The binding site on this Ras association domain-containing protein from Obtectomera posed a mixed chemical problem. Its strands displayed aromatic and aliphatic side chains beside charged ones, with more charges in the adjoining loops. A binder, here a nanobody (VHH), had to cover nonpolar surface without leaving polar groups cut off from both water and a partner.

Target sequence (possibly a single domain of the protein): MIVRVWCESGAGWAPTHVPVTPHTSCRDVLDCCREPGDEPCLLFSVHPTHGVHVLRDTELPLEVASALGPEVQFVLKYIDGEYK

Starting nanobody: QVQLVESGGGVVQPGRSLRLSCAASGFASLTLSEGWYRQAPGKQRELVASIVYHGSSTNYADSVKGRFTISRDNSKNTMYLQMNSLKPEDTAVYYCAKDAFRGLRLKTYWGQGTQVTVSS

Structure prediction before any mutation:
């Protein structure tokens, strides 16, 4: 199974394709997609009708995709400062 | 036609306030986040404040926490930056930016910028 994750680079946003299993966590996906280092980042799901959600480390990307359907997009976004 | 237009910049004395506005038009797809960035002469552009549309969550650079407030008026499709207790080091060109899907592609859209100058 493959999940597509939008990641920001020097050239702008580009998709990264991550191979996953039903046991792969959002933390695993985040770690796979992020650049090395300690810069804080979050994984989001984005859906036309269900909106934008921050995915917790223990959530499972395949369960999220199954629940929301094929229109869901995953995004890795680096943040700066405190998240409210 | 995706467009972001900043306004509200100017020259002010230290300790005063300004309110920046960013009017958005032409966005038909999902917006992930909106934010304000600034760039001083000879420096790299830095994030000042952002809103992620998950529950109206906000994020601020350490240098502006407690002084700046980002907000949004959905009826006007306009984002604001309230800048209080301005300091000379806040002098920069301020840009609004929006991360949004247009179709299946995620892009960052930028305004042209508005100058803020803090000097006595």
């Amino acid at each position: 199974m493959i999940v597509r994750v939008w990641c920001e680079s020097g050239a702008g946003w580009a998709p990264t394709h991550v191979p996953v299993t039903p046991h792969t966590s959002c933390r695993d996906v985040l770690d796979c997609c992020r650049e090395p280092g300690d810069e804080p980042c979050l994984l989001f799901s984005v859906h036309p009708t269900h909106g934008v959600h921050v995915l917790r480390d223990t959530e499972l990307p395949l369960e999220v995709a199954s629940a929301l359907g094929p229109e869901v997009q995953f995004v890795l976004k680096y943040i700066d400062g405190e998240y409210k | 036609q995706v467009q972001l237009v900043e306004s509200g910049g100017g020259v002010v004395q230290p300790g005063r306030s300004l309110r920046l506005s960013c009017a958005a038009s032409g966005f038909a797809s999902l917006t992930l986040s909106e934010g304000w960035y600034r760039q001083a002469p000879g420096k790299q552009r830095e994030l000042v404040a952002s809103i992620v549309y998950h529950g109206s969550s906000t994020n601020y650079a350490d240098s502006v926490k407690g002084r700046f407030t980002i907000s949004r008026d959905n009826s006007k499709n306009t984002m604001y930056l309230q800048m209080n207790s301005l300091k000379p080091e806040d002098t920069a060109v301020y840009y609004c930016a929006k991360d949004a899907f247009r179709g299946l592609r995620l892009k960052t859209y930028w305004g042209q910028g508005t100058q803020v100058t803090v000097s006595s």

All structures and binding effects described here came from computation, not from experiment. Residues are numbered sequentially along each chain, not by an antibody scheme. At each step, a script edited the best design so far, called the reference.

## Step 1: all three loops

Leu30Ile + His54Gly + Leu106Pro made predicted binding stronger than in the starting design. In CDR1, Ile30 kept the target's Val46 and Pro48 but let go of His47. In CDR2, histidine had rested against target Val52 and Val54, whereas glycine formed a backbone-to-backbone hydrogen bond with Val54, perhaps because it allowed a closer approach. In CDR3, Pro106 retained target Trp6 and Trp13 but not Val75, and the backbone of nearby Leu104 gained a hydrogen bond to Trp6. No edit could be credited alone, and all three entered the reference.

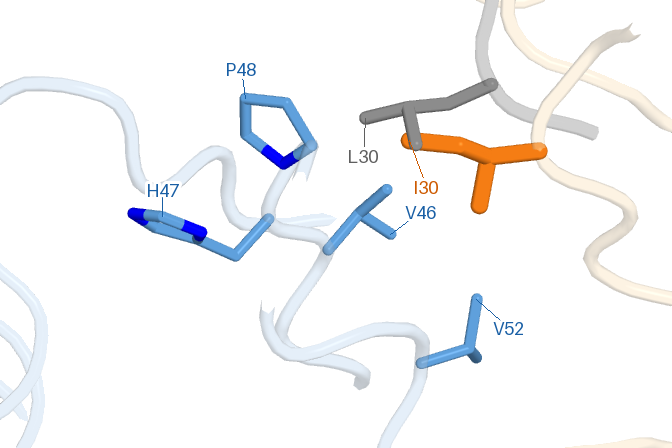
Leu30Ile beside target Val46, His47, Pro48 and Val52, with the old side chain gray, the new one orange and target residues blue. In every panel, a dashed line is a polar contact in that particular model; only those that persist from model to model count as bonds in the text.

## Step 2: positions 52 and 104

Val52Ile + Leu104Tyr scored above the reference, and both edits were carried forward. Ile52 in CDR2 lay against target Phe44, as valine had. Tyr104 in CDR3 kept the backbone hydrogen bond to target Trp6. Isoleucine offered slightly more nonpolar surface, but the unchanged contacts did not explain the gain.

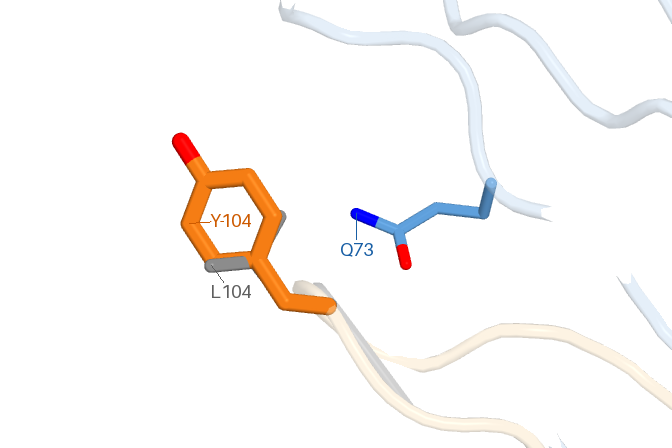
Leu104Tyr shown with target Gln73.

## Step 3: position 53

With Tyr53Ser, predicted binding was much weaker, and the reference stood. This CDR2 tyrosine had only grazed target Phe44, Val52 and Val54. Serine settled against Val52, but the binder's Gly54 and Arg105 lost their hydrogen bonds to the target backbone. The ring may have mattered more for supporting the loop than for touching the target.

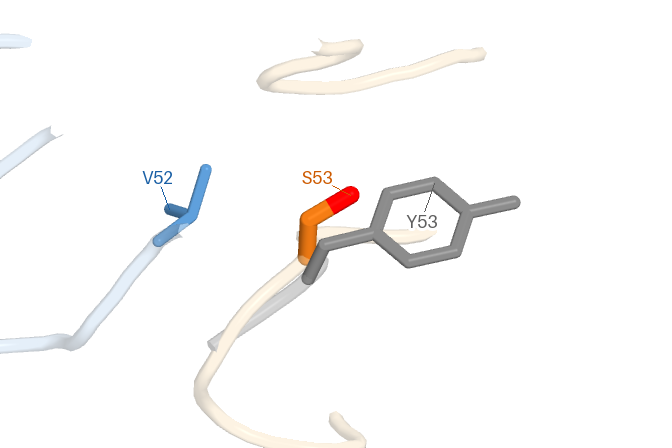
Tyr53Ser shown with target Val52.

## Step 4: position 54

Gly54Ile came out far behind in the prediction and was dropped. Isoleucine exchanged the backbone hydrogen bond for nonpolar contact with target Phe44, Val52 and Val54. Meanwhile, the binder's Leu32 lost target Phe44 and Val75, and its Ile30 lost Pro48. A branched side chain in this part of CDR2 seemingly made its contacts at the expense of CDR1.

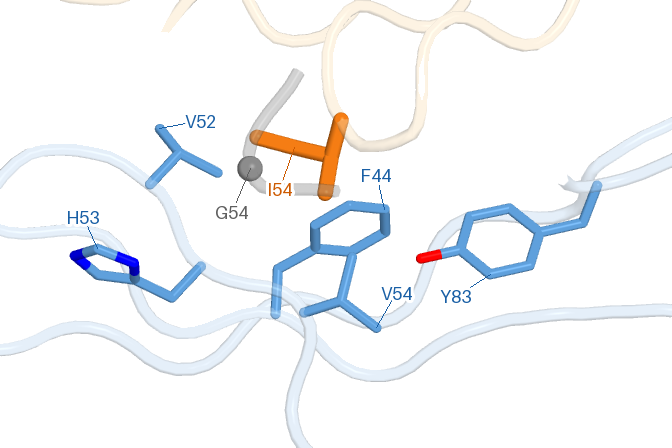
Gly54Ile among target Phe44, Val52, His53, Val54 and Tyr83.

## Step 5: positions 33 and 53

Ser33Arg + Tyr53Thr scored far below the reference and was discarded. Ser33 in CDR1 had touched target Lys77, while Tyr53 had skimmed the surface. The variant could not be placed reliably, so its contacts were unknown. Arginine might have repelled the lysine, but losing Tyr53 had already proved costly by itself.

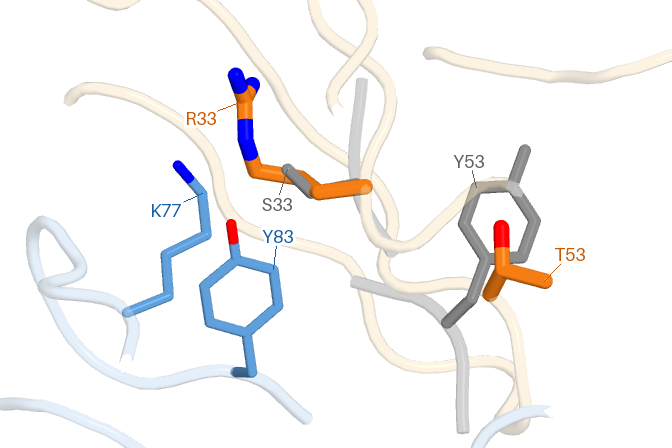
Ser33Arg + Tyr53Thr shown with target Lys77 and Tyr83.

## Step 6: position 55

Gly55Trp improved the modelled interface and joined the reference. Where glycine in CDR2 had scarcely reached target Val54, the indole ring covered Leu42, Val54 and Ile79. The binder's Ile52 also gained target Lys77 and Ile79, and its Leu32 gained Lys77. Hydrogen bonds from binder Gly54 and Arg105 to the target backbone disappeared, suggesting that burying this aliphatic patch more than paid for them.

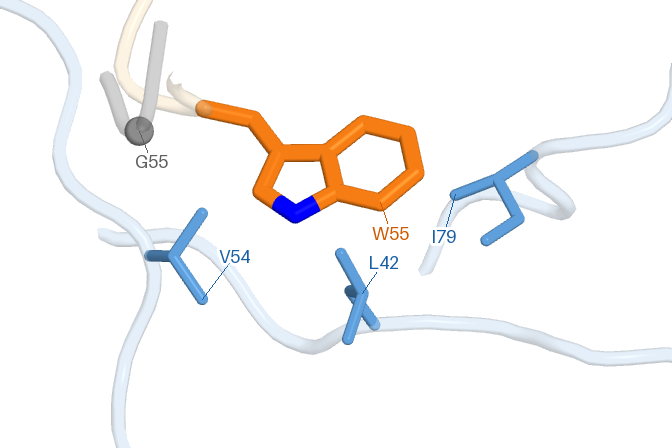
Gly55Trp beside target Leu42, Val54 and Ile79.

## Step 7: positions 30 and 99

Ile30Val + Asp99Glu weakened predicted binding greatly, and neither edit was kept. Val30 held target Val46 and Pro48 but lost His47. Asp99 in CDR3 had formed salt bridges with target Lys77 and Lys84; glutamate retained only the first, while still touching Trp13 and lying near the like-charged Glu8. The binder's Leu32, Ser33 and Tyr37 also lost contacts. The longer acid may have fitted poorly between the lysines, although its effect was not isolated.

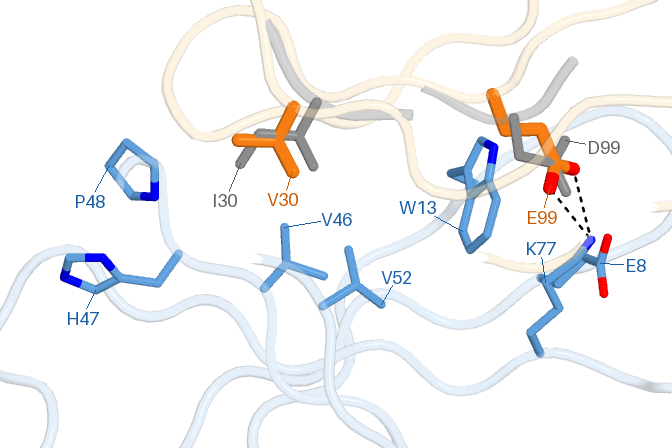
Ile30Val + Asp99Glu with target Glu8, Trp13, Val46, His47, Pro48 and Lys77.

## Step 8: position 32

Leu32Asp fell far behind in the prediction, so leucine stayed. This CDR1 residue had nestled against target Trp13, Phe44 and Lys77, and with aspartate no dependable binding arrangement emerged. Despite the nearby lysine, stripping water from a carboxylate to place it beside two aromatic rings was probably too costly.

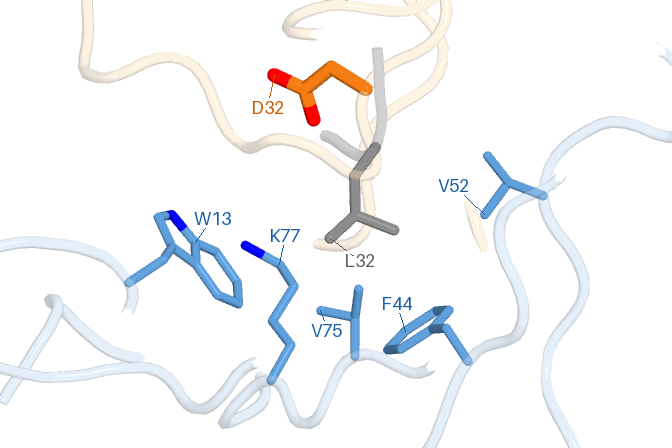
Leu32Asp shown with target Trp13, Phe44, Val52, Val75 and Lys77.

## Step 9: positions 55, 104 and 106

Under Trp55Gly + Tyr104Phe + Pro106Leu, the modelled interface deteriorated sharply, and the reference was retained. Gly55 gave up target Leu42 and Ile79 and only brushed Val54. Phe104 lacked the backbone hydrogen bond to target Trp6, while Leu106 added Val75 to its tryptophan contacts. The salt bridge from binder Asp99 to target Lys84 also broke. Given step 6, removing Trp55 was a likely contributor.

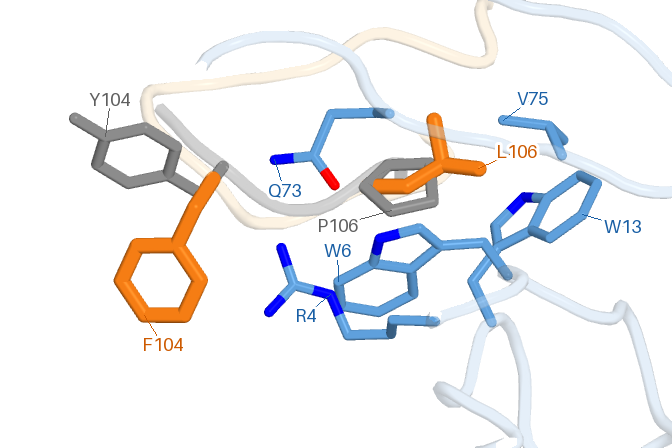
Tyr104Phe + Pro106Leu with target Arg4, Trp6, Trp13, Gln73 and Val75.

## Step 10: position 101

Phe101Gln scored far below the reference and was set aside. The CDR3 phenyl ring had spanned target Val46, Gln73 and Val75, whereas glutamine reached only Val46. Target Lys84 also lost its contacts with binder Tyr37 and Asp99. A flexible, polar amide was presumably a poor substitute for a flat, nonpolar cover over the valines.

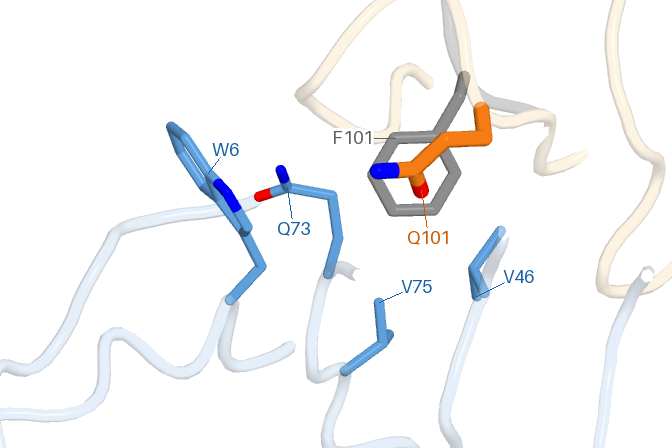
Phe101Gln beside target Trp6, Val46, Gln73 and Val75.

## Step 11: position 108

Thr108Trp left predicted binding much weaker and was not adopted. Threonine in CDR3 had hydrogen-bonded to target Trp13 and touched Lys84. Tryptophan made only glancing contact with a stretch of target including Glu8, Trp13 and Tyr83, and binder Leu32 and Ser33 both lost target Lys77. The large ring apparently found no snug place where the small hydroxyl side chain had sat.

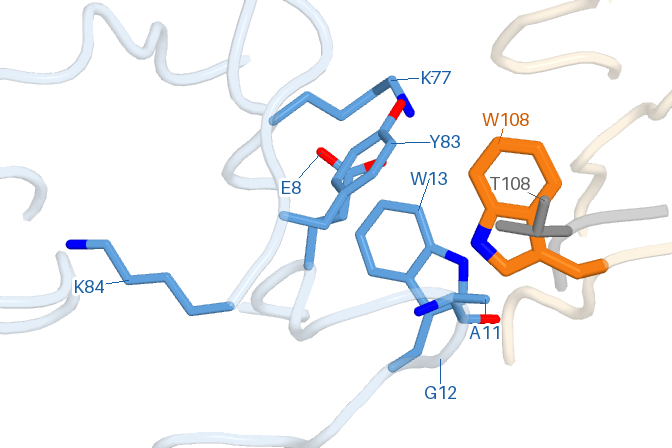
Thr108Trp among target Glu8, Ala11, Gly12, Trp13, Lys77, Tyr83 and Lys84.

## Step 12: positions 52, 101 and 106

Ile52Val + Phe101Tyr + Pro106Thr came out far behind in the prediction, and none was kept. Ile52 had contacted target Phe44, Lys77 and Ile79, Phe101 the patch around Val75, and Pro106 Trp6 and Trp13. The variant had no trustworthy placement from which to read new contacts. Bringing hydroxyls to largely nonpolar surfaces was one possible cause.

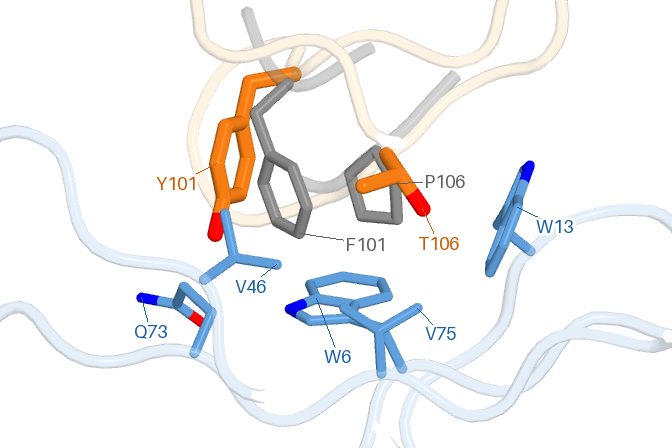
Phe101Tyr + Pro106Thr, with the variant laid onto the reference's pose, beside target Trp6, Trp13, Val46, Gln73 and Val75.

## Step 13: positions 59, 101 and 105

Asn59Arg + Phe101Trp + Arg105Leu scored below the reference, which stayed in place. In CDR2, Arg59 traded a hydrogen bond to the backbone of target Ile79 for a salt bridge with Asp80. Trp101 and Leu105 kept their predecessors' partners. However, binder Asp99 and Thr108 lost target Lys84, and the backbone hydrogen bond of binder Tyr104 moved from Trp6 to Gln73. The new charge pair may not have offset these rearrangements.

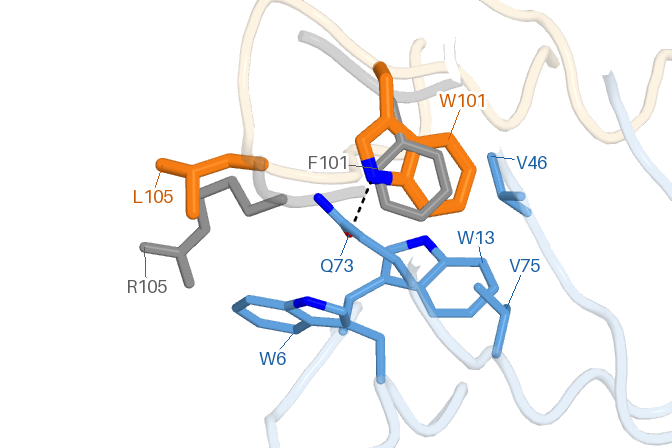
Phe101Trp + Arg105Leu with target Trp6, Trp13, Val46, Gln73 and Val75.

## Step 14: positions 105 and 107

Arg105Phe + Lys107Gly scored about level with the reference and did not replace it. Phe105 leaned on target Trp6 as arginine had, and position 107 remained marginal to target Trp13. Binder Tyr104 lost its backbone hydrogen bond to Trp6. Neither that bond nor these CDR3 positive charges seemed essential, although opposing effects could have cancelled.

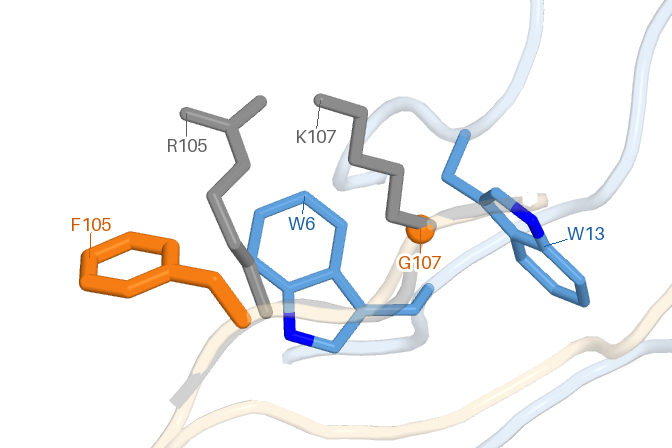
Arg105Phe + Lys107Gly beside target Trp6 and Trp13.

## Step 15: positions 30 and 54

With Ile30Phe + Gly54Asn, the modelled interface deteriorated greatly, and both edits were dropped. Phe30 touched the same target residues as isoleucine: Val46, His47 and Pro48. Asn54 hydrogen-bonded to the backbone of target Val52, which glycine had merely skirted. Elsewhere, binder Tyr37, Asp99 and Thr108 all lost target Lys84. Added bulk at either position may have disturbed how the nanobody sat.

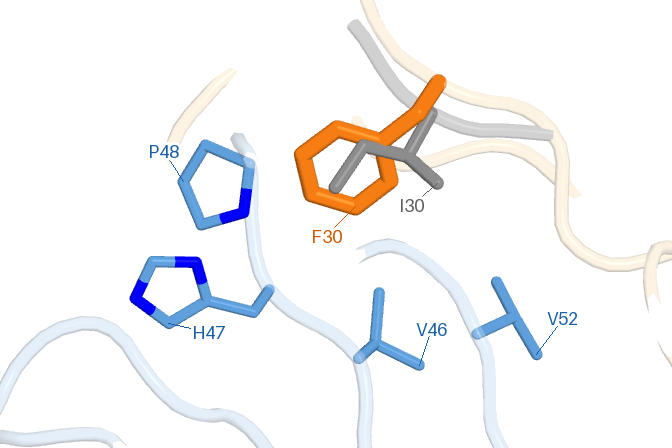
Ile30Phe beside target Val46, His47, Pro48 and Val52.

## Step 16: positions 55 and 108

Trp55Leu + Thr108Asp gave far weaker predicted binding and was not carried forward. Leu55 kept target Leu42 and Val54 but met Tyr83 in place of Ile79. Asp108 preserved the hydrogen bond to target Trp13 yet lost Lys84, despite their opposite charges. The nanobody shifted, bringing its Ser50, Ile52 and Asn59 to target Tyr83. These contacts apparently did not compensate for those lost at Lys77, Ile79 and Lys84.

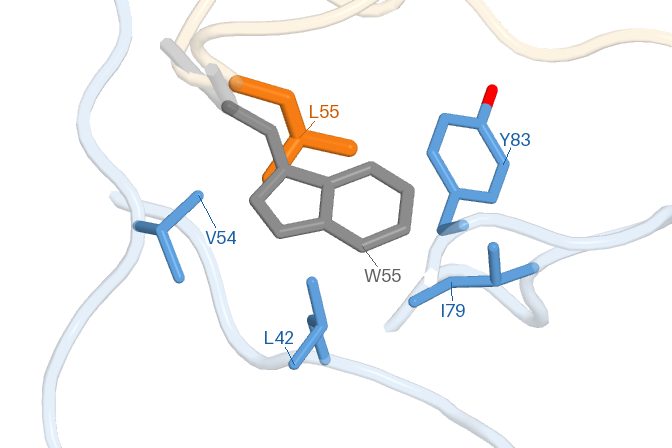
Trp55Leu with target Leu42, Val54, Ile79 and Tyr83.

## Step 17: positions 30 and 99

Ile30Asn + Asp99Glu scored far below the reference and was discarded. Asn30 kept target Val46 and Pro48 without His47, and Glu99 again paired with target Lys77 but not Lys84. Binder Ser33, Tyr37 and Ile52 also lost contacts. The resemblance to step 7 cast suspicion on glutamate, but both variants had also given up Ile30.

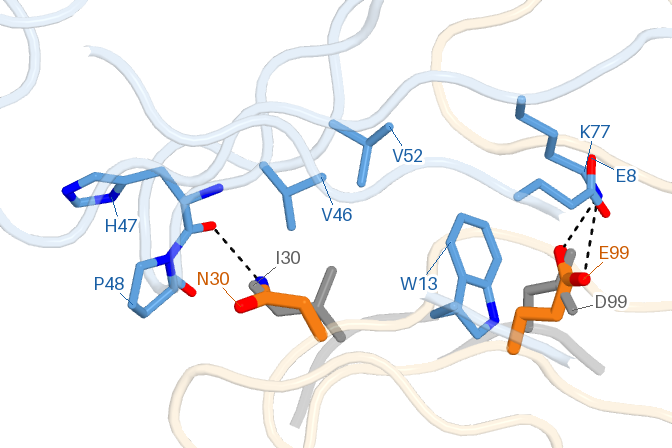
Ile30Asn + Asp99Glu with target Glu8, Trp13, Val46, His47, Pro48 and Lys77.

## The resulting design

The best design was the reference established in step 6, carrying Leu30Ile + Val52Ile + His54Gly + Gly55Trp + Leu104Tyr + Leu106Pro. Its predicted binding was far stronger than that of the starting nanobody, and its interface was modelled with confidence.

Final nanobody: QVQLVESGGGVVQPGRSLRLSCAASGFASITLSEGWYRQAPGKQRELVASIIYGWSSTNYADSVKGRFTISRDNSKNTMYLQMNSLKPEDTAVYYCAKDAFRGYRPKTYWGQGTQVTVSS

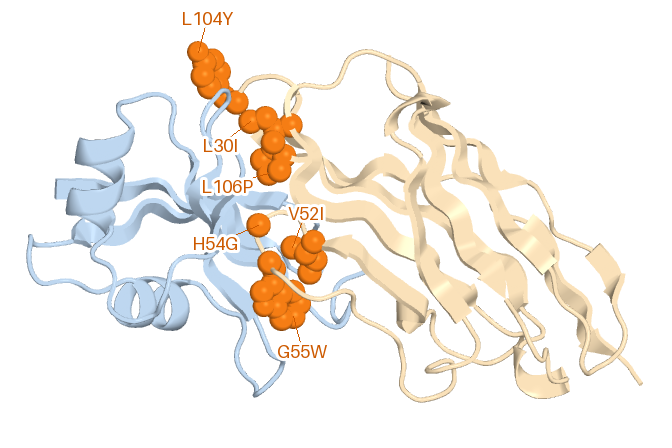
The whole final complex, with the target pale blue, the binder pale orange and side chains that differ from the start as orange spheres.

## What the predictions favored

The predictions favored broad nonpolar cover of the target's strands. Binder Trp55 lay over Leu42, Val54 and Ile79, binder Phe101 over Val46 and Val75, and binder Leu32 against Trp13 and Phe44. Single edits supported a large aromatic side chain at 55, a nonpolar ring at 101 and an aliphatic side chain at 32. The binder's Ile30, Ile52 and Pro106 extended this surface, although they were only ever changed alongside other residues.

Around that core, the favored polar side chains were short: binder Asp99 paired with target Lys77 and Lys84, and binder Thr108 hydrogen-bonded to target Trp13. Many lower-scoring variants lost contacts with Lys84. In CDR2, the predictions also favored glycine at 54 and tyrosine at 53, although neither made much direct contact, while binder positions 105 and 107 appeared more tolerant.

The changes to avoid, by these predictions, were charged or polar replacements at binder positions 32 and 101, added bulk at 54 or 108, smaller residues at 53 or 55, and possibly a longer acid at 99.